We begin with a helical minibinder of 69 residues, which rests its first and fourth helices against loops and strands of its target, a nucleotidyltransferase family protein from a Chlorobiota bacterium. Every structure and outcome here is computed, reflecting a model's judgement of the interface rather than any measurement.

Here is the target: MPVFDLLKRITGIFKSLNIPYMLSGSMAMNFYSVTRATRDIDIVVHIQEKNIENFISNLNDFYFNKETIKKEIRKKGMFNIIDFKSGFKVDIIILKDTDYFLQAFKNKKISNELGYEIYVISLEDLILSKILWIQQLQSEKQKEDIKMLLNSDNIDIQYINKWINNLNLNTFGLI

And here is the starting binder: QEEKEIVKFFLENIGSEDAAPIIAKLKNEGFFPDDPDDTDSAMAAIEDLDDDELPSLLEILRDFLQERQ

The predicted pose of the binder on its target:
Amino acid sequence: MPVFDLLKRITGIFKSLNIPYMLSGSMAMNFYSVTRATRDIDIVVHIQEKNIENFISNLNDFYFNKETIKKEIRKKGMFNIIDFKSGFKVDIIILKDTDYFLQAFKNKKISNELGYEIYVISLEDLILSKILWIQQLQSEKQKEDIKMLLNSDNIDIQYINKWINNLNLNTFGLI
Amino acid sequence: QEEKEIVKFFLENIGSEDAAPIIAKLKNEGFFPDDPDDTDSAMAAIEDLDDDELPSLLEILRDFLQERQ
């Protein structure tokens, strides 16, 4: 699968540069028994300004805008890079310095399901990330994803409710 | 057919401002007889290409993008 080859390549770069990261988004659902056919990869990264040039120098297989990368890292935003081989997009989200996002990043899980080590957003934070997304733009696809993830065993619903309340999130009746 | 999808994914994902130089480059290489001027019309023109044109198109596209970086 070309998207899983891409996932291995991009996570390999972050590992080799000692840049902490976690896979998020619809691709991460595949680690929680919810199969999602997606071409998009979403990765949260903890990268410092002093490491920008070294990070960029390792992106030879990708099309990107160098000035956009620098700008977004500095403001803790997000940018994409595009794999030359597949044309697939990788969305890179810079870790925000807020209590919730720092907690979510601490909660990341290590997985070996793909035959190598990969850091993945926790189930509870994947659900929260999708709830956060629908505050901006309601999507029936995102709501369905939330329902499917909520069917998982051993879900820490108290943790989810804590952050829903703390962040004052509208769940649209899903929880 | 795989090559057509790769080119279309590039145009789709790169954004309209970055897609225009790509469309112009491919037009100058002779791939677009109908002279497309936006991403949607370029994607349609790509669907009409013969399969034996696609490997050289991809090589030209990748080389062009690498040079622009």

The binder's first helix lays Ile6, Phe9, Phe10 and Asn13 along the target stretch from Ile82 to Lys89. Its fourth helix gathers Arg62, Leu65 and Gln66 around target Phe84, while its terminal Gln69 reaches the target loop carrying Tyr63.

Our first variant is N13I+Q69Y. Binder Asn13 touches target Ile82 and Lys89 and hydrogen-bonds to the Gly87 backbone. Binder Gln69 lies against target Tyr63 and Phe64, bonding to the backbone of Phe62 and Phe64. The result is a large predicted loss, and we keep the starting design. The binder can no longer be placed with confidence, perhaps because those backbone bonds are disrupted, though we cannot separate the two mutations.

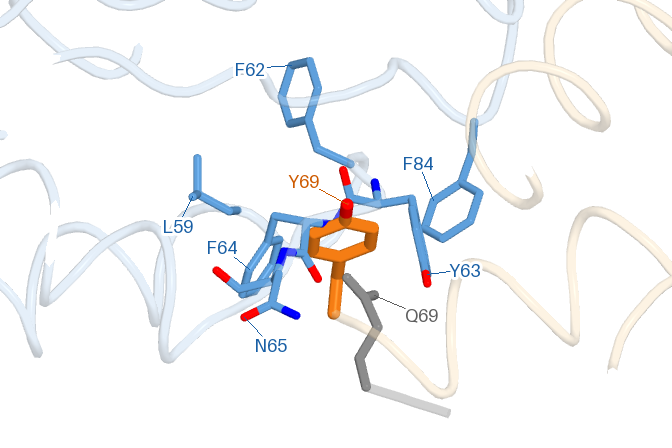
Q69Y is laid onto the earlier pose near target Phe62, Tyr63 and Phe64, with the old side chain gray, the new one orange and target residues blue. Dashes in these pictures mark polar contacts in a single prediction; a bond that most other predictions lack is treated as absent in the text.

Now take F9N, in the first helix, where the phenylalanine leans on target Arg39, Gly87 and Phe88. The modelled interface improves, and this becomes the best design so far. Binder Asn9 still touches target Gly87 and Phe88 and adds a hydrogen bond to the Ser86 backbone. Exposed loop backbone offers polar partners, which probably suit a small amide better than a ring.

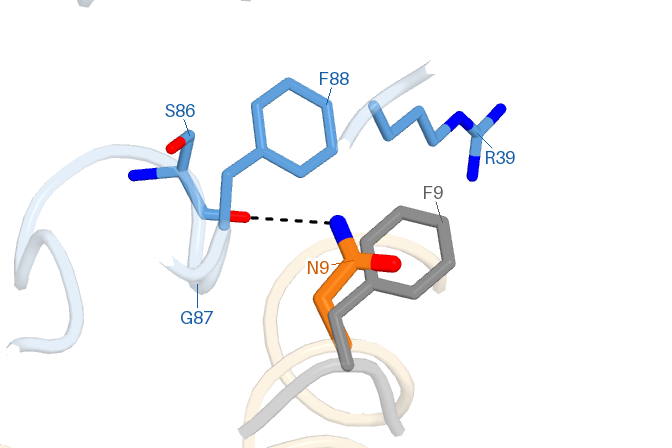
F9N is shown with target Arg39, Ser86, Gly87 and Phe88.

On that background comes L65W+Q66V, in the fourth helix. Both original residues touch target Phe84, and the leucine also meets target Tyr63. This is a far poorer predicted binder, so we set it aside. No reliable placement emerges. Tryptophan may be too bulky here, or valine, which favors helices less than glutamine does, may unsettle the helix end.

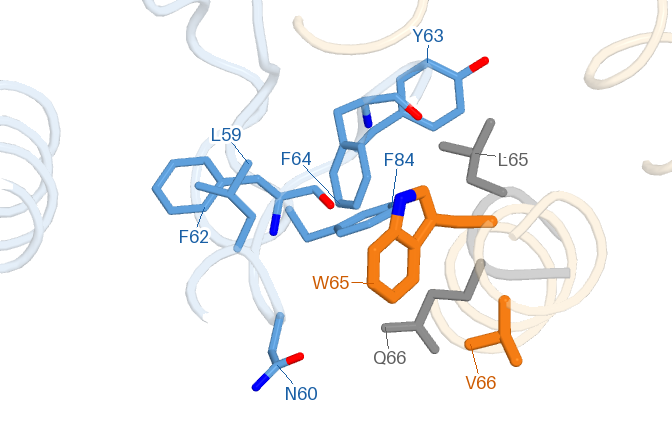
Here are L65W+Q66V near target Tyr63 and Phe84.

What about I6Q, which replaces a first-helix isoleucine resting on target Ser86? The modelled interface deteriorates sharply, and isoleucine stays. With the binder's position now uncertain, we have no new contacts to read. Possibly a flexible, polar glutamine cannot reproduce the fit of a compact, branched side chain.

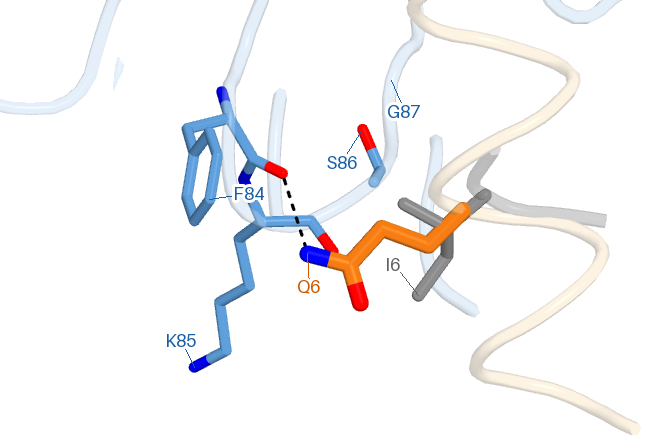
I6Q appears beside target Lys85, Ser86 and Gly87.

Next is Q69R, at the binder's tail. In the best design so far, this glutamine contacts target Tyr63 and Phe64 and bonds to the Phe64 backbone. We get a predicted gain and carry it forward. Binder Arg69 hydrogen-bonds to the backbone of target Leu59, Asn60 and Phe62, while lying against Asn60, Tyr63, Phe64 and Phe84. Its reach and its fan of hydrogen-bond donors seem well matched to the loop's carbonyl oxygens.

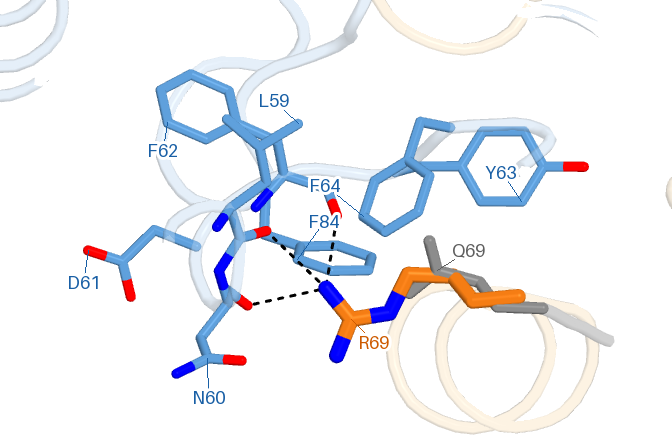
Q69R is drawn with the target stretch from Leu59 to Phe64, and Phe84.

Consider I14L+R69W. Binder Ile14, just past the first helix, touches target Tyr63 and Ile82, and binder Arg69 makes the backbone bonds we just met. The predicted loss is large, and neither mutation is kept. The leucine retains the isoleucine's partners, but the tryptophan finds no lasting contact. That points toward the missing arginine, although the pairing leaves the cause unproven.

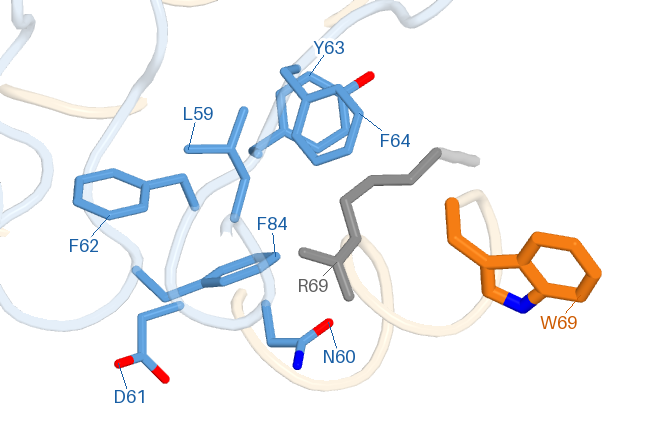
R69W is shown near target Leu59, Asn60, Phe62 and Tyr63.

With I6L we return to the isoleucine against target Ser86. This variant is a much poorer predicted binder, and we drop it. Leucine touches both target Lys85 and Ser86, and binder Phe10 picks up target Tyr63. However, binder Arg62 loses its bonds to the target's Phe84 and Lys85 backbone, and binder Arg69 slips off target Asn60. Simply moving a side chain's branch point may shift how the whole binder sits.

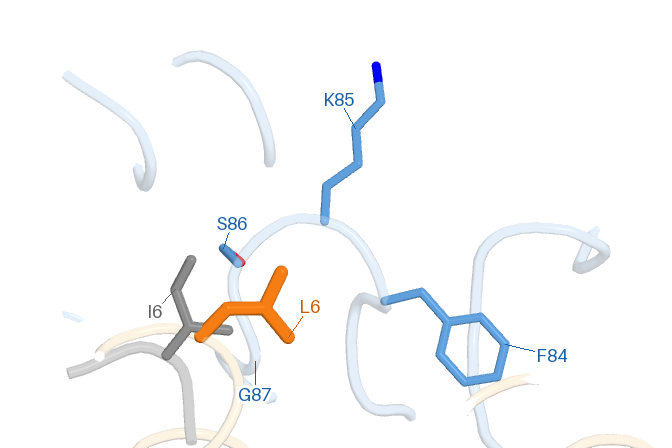
Here is I6L with target Phe84, Lys85 and Ser86.

Now N9Y+L65M. Binder Asn9 currently hydrogen-bonds to target Arg39 as well as the Ser86 backbone, while binder Leu65 sits against target Tyr63 and Phe84. The modelled interface deteriorates badly, so both earlier residues remain. There is no trustworthy pose to inspect. Tyrosine would fit the idea that rings suit this spot less well than asparagine, but methionine could also contribute.

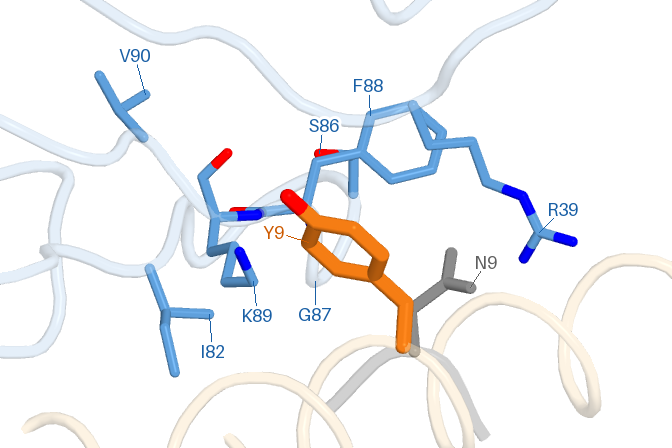
N9Y is overlaid on the earlier pose beside target Arg39, Ser86, Gly87 and Phe88.

N13Q adds one carbon to the asparagine that touches target Ile82 and Lys89 and bonds to the Gly87 backbone. A large predicted loss follows, and we keep asparagine. Glutamine preserves the packing but loses the hydrogen bond, and binder Ile14 parts from target Ile82. The amide apparently has to sit at just this distance from the helix.

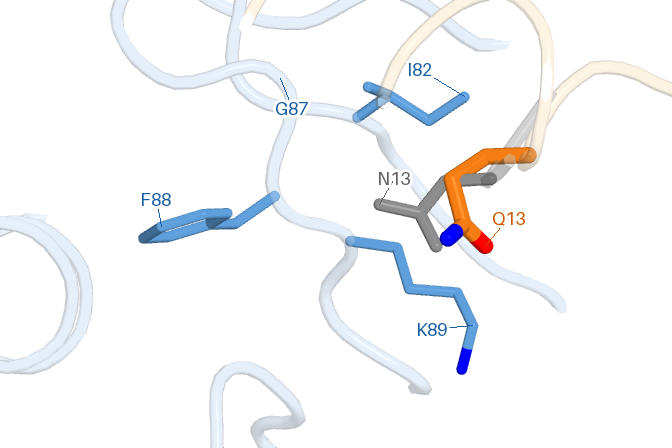
N13Q appears among target Ile82, Gly87, Phe88 and Lys89.

In I14V+Q66N, the isoleucine starts against target Tyr63 and Ile82, and the glutamine against target Phe84. Predicted binding is essentially unchanged, and the best design so far stands. Valine keeps the same partners, whereas asparagine only grazes Phe84. Both positions seem able to tolerate a shorter side chain.

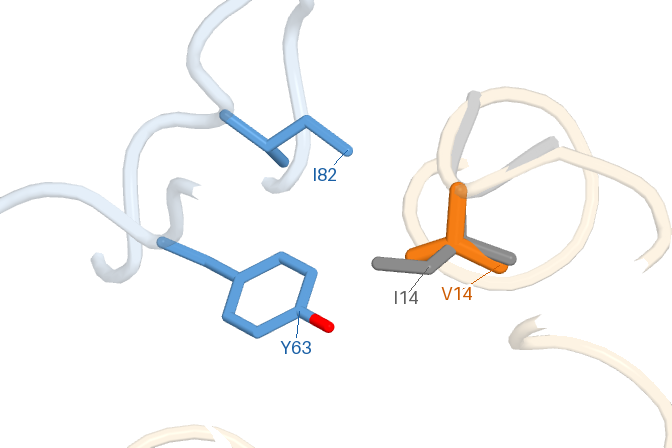
I14V is drawn with target Tyr63 and Ile82.

Let's turn to Q1M+Q66R. Binder Gln1 has no persistent partner on the target, and binder Gln66 touches target Phe84. This is a better predicted binder, and we adopt both mutations. The methionine settles against target Pro2, Ser86 and Phe88, and the new arginine stays on Phe84, although binder Arg69 gives up its packing against target Asn60 and Phe84. A flexible, hydrophobic methionine extending the interface is a plausible explanation, but neither mutation is tested alone.

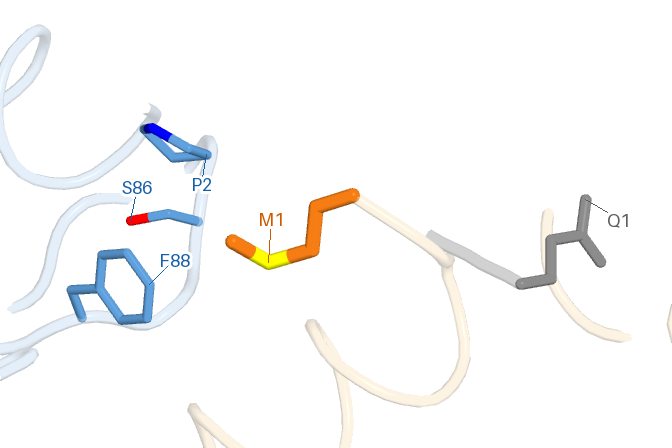
Q1M is shown by target Pro2, Ser86 and Phe88, with the old binder laid onto the new pose.

Then we have R62I+R69Q. Binder Arg62 rests on target Phe84 and bonds to the backbone there and at Lys85. Binder Arg69 bonds to the backbone of target Leu59, Asn60 and Phe62. The outcome is a predicted loss, so both arginines stay. Isoleucine keeps the Phe84 contact, but its side chain cannot hydrogen-bond, and glutamine holds only target Tyr63 and the Phe62 backbone. Binder Arg66 gains a bond to the target's Asn60 backbone, seemingly too little to compensate.

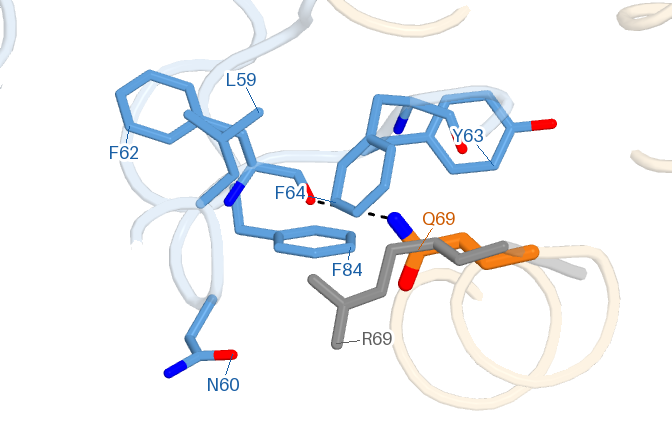
Here is R69Q near target Leu59, Asn60, Phe62 and Tyr63.

E3P+G15N alters a glutamate early in the first helix and a glycine in the following loop, neither in regular contact with the target. The modelled interface improves, and both are carried forward. The new residues make no steady contact either, so contacts don't explain this. Proline at a helix start, or a less flexible loop, might help the binder hold its shape.

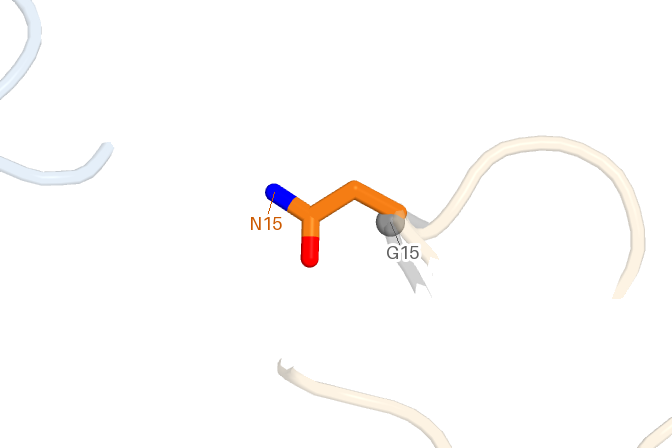
G15N is shown with no target residue near enough to draw.

Take R62Y, replacing the fourth-helix arginine that bonds to the backbone of target Phe84 and Lys85. It makes a poorer predicted binder and is not kept. Tyrosine still touches Phe84 and bonds to its backbone, but the Lys85 bond goes, and binder Asn13 loses touch with target Ile82. A hydroxyl probably cannot bridge neighboring carbonyls as arginine can.

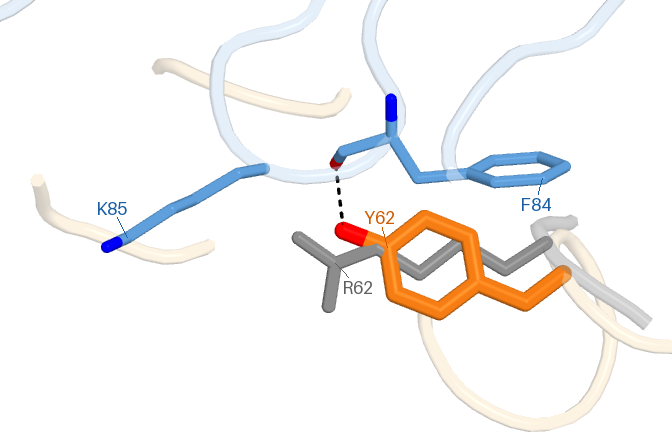
R62Y appears beside target Phe84 and Lys85.

P33D changes a binder loop proline that has no sustained contact with the target. The modelled interface holds about level, and proline stays. Aspartate doesn't engage the target either, which is presumably why it matters so little.

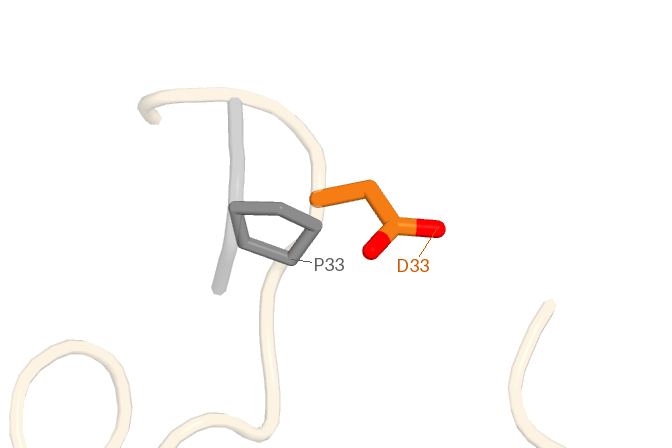
P33D is drawn without target residues, as none lies close enough.

The best design overall is therefore Q1M+E3P+F9N+G15N+Q66R+Q69R, a far better predicted binder than the start, with a confidently modelled interface. In it, binder Glu5 also forms a salt bridge with target Arg39, and binder Asp18 hydrogen-bonds to target Tyr63.

Here is its sequence: MEPKEIVKNFLENINSEDAAPIIAKLKNEGFFPDDPDDTDSAMAAIEDLDDDELPSLLEILRDFLRERR

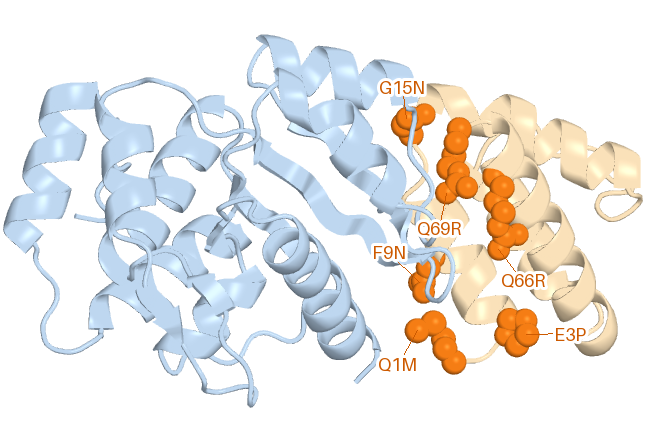
The whole final complex shows the target in pale blue, the binder in pale orange and the side chains that differ from the start as orange spheres.

So what does this target want? The predictions favor hydrogen bonds to its exposed backbone, set around hydrophobic packing on its Tyr63, Ile82 and Phe84. On the binder, that means short asparagines at 9 and 13, long arginines at 62 and 69, and isoleucine at 6, with Phe10, Ile14 and Leu65 supplying nonpolar surface. Met1 with Arg66, and Pro3 with Asn15, are favored as pairs.

The predictions discourage an aromatic ring at binder position 9, a longer amide at 13, leucine or glutamine at 6, and tyrosine at 62. Large aromatics at 65 or 69 also look risky, though they appear only in paired mutations. Above all, the favored side chains have the length and hydrogen-bond donors to meet the target's backbone without disturbing the packing around them.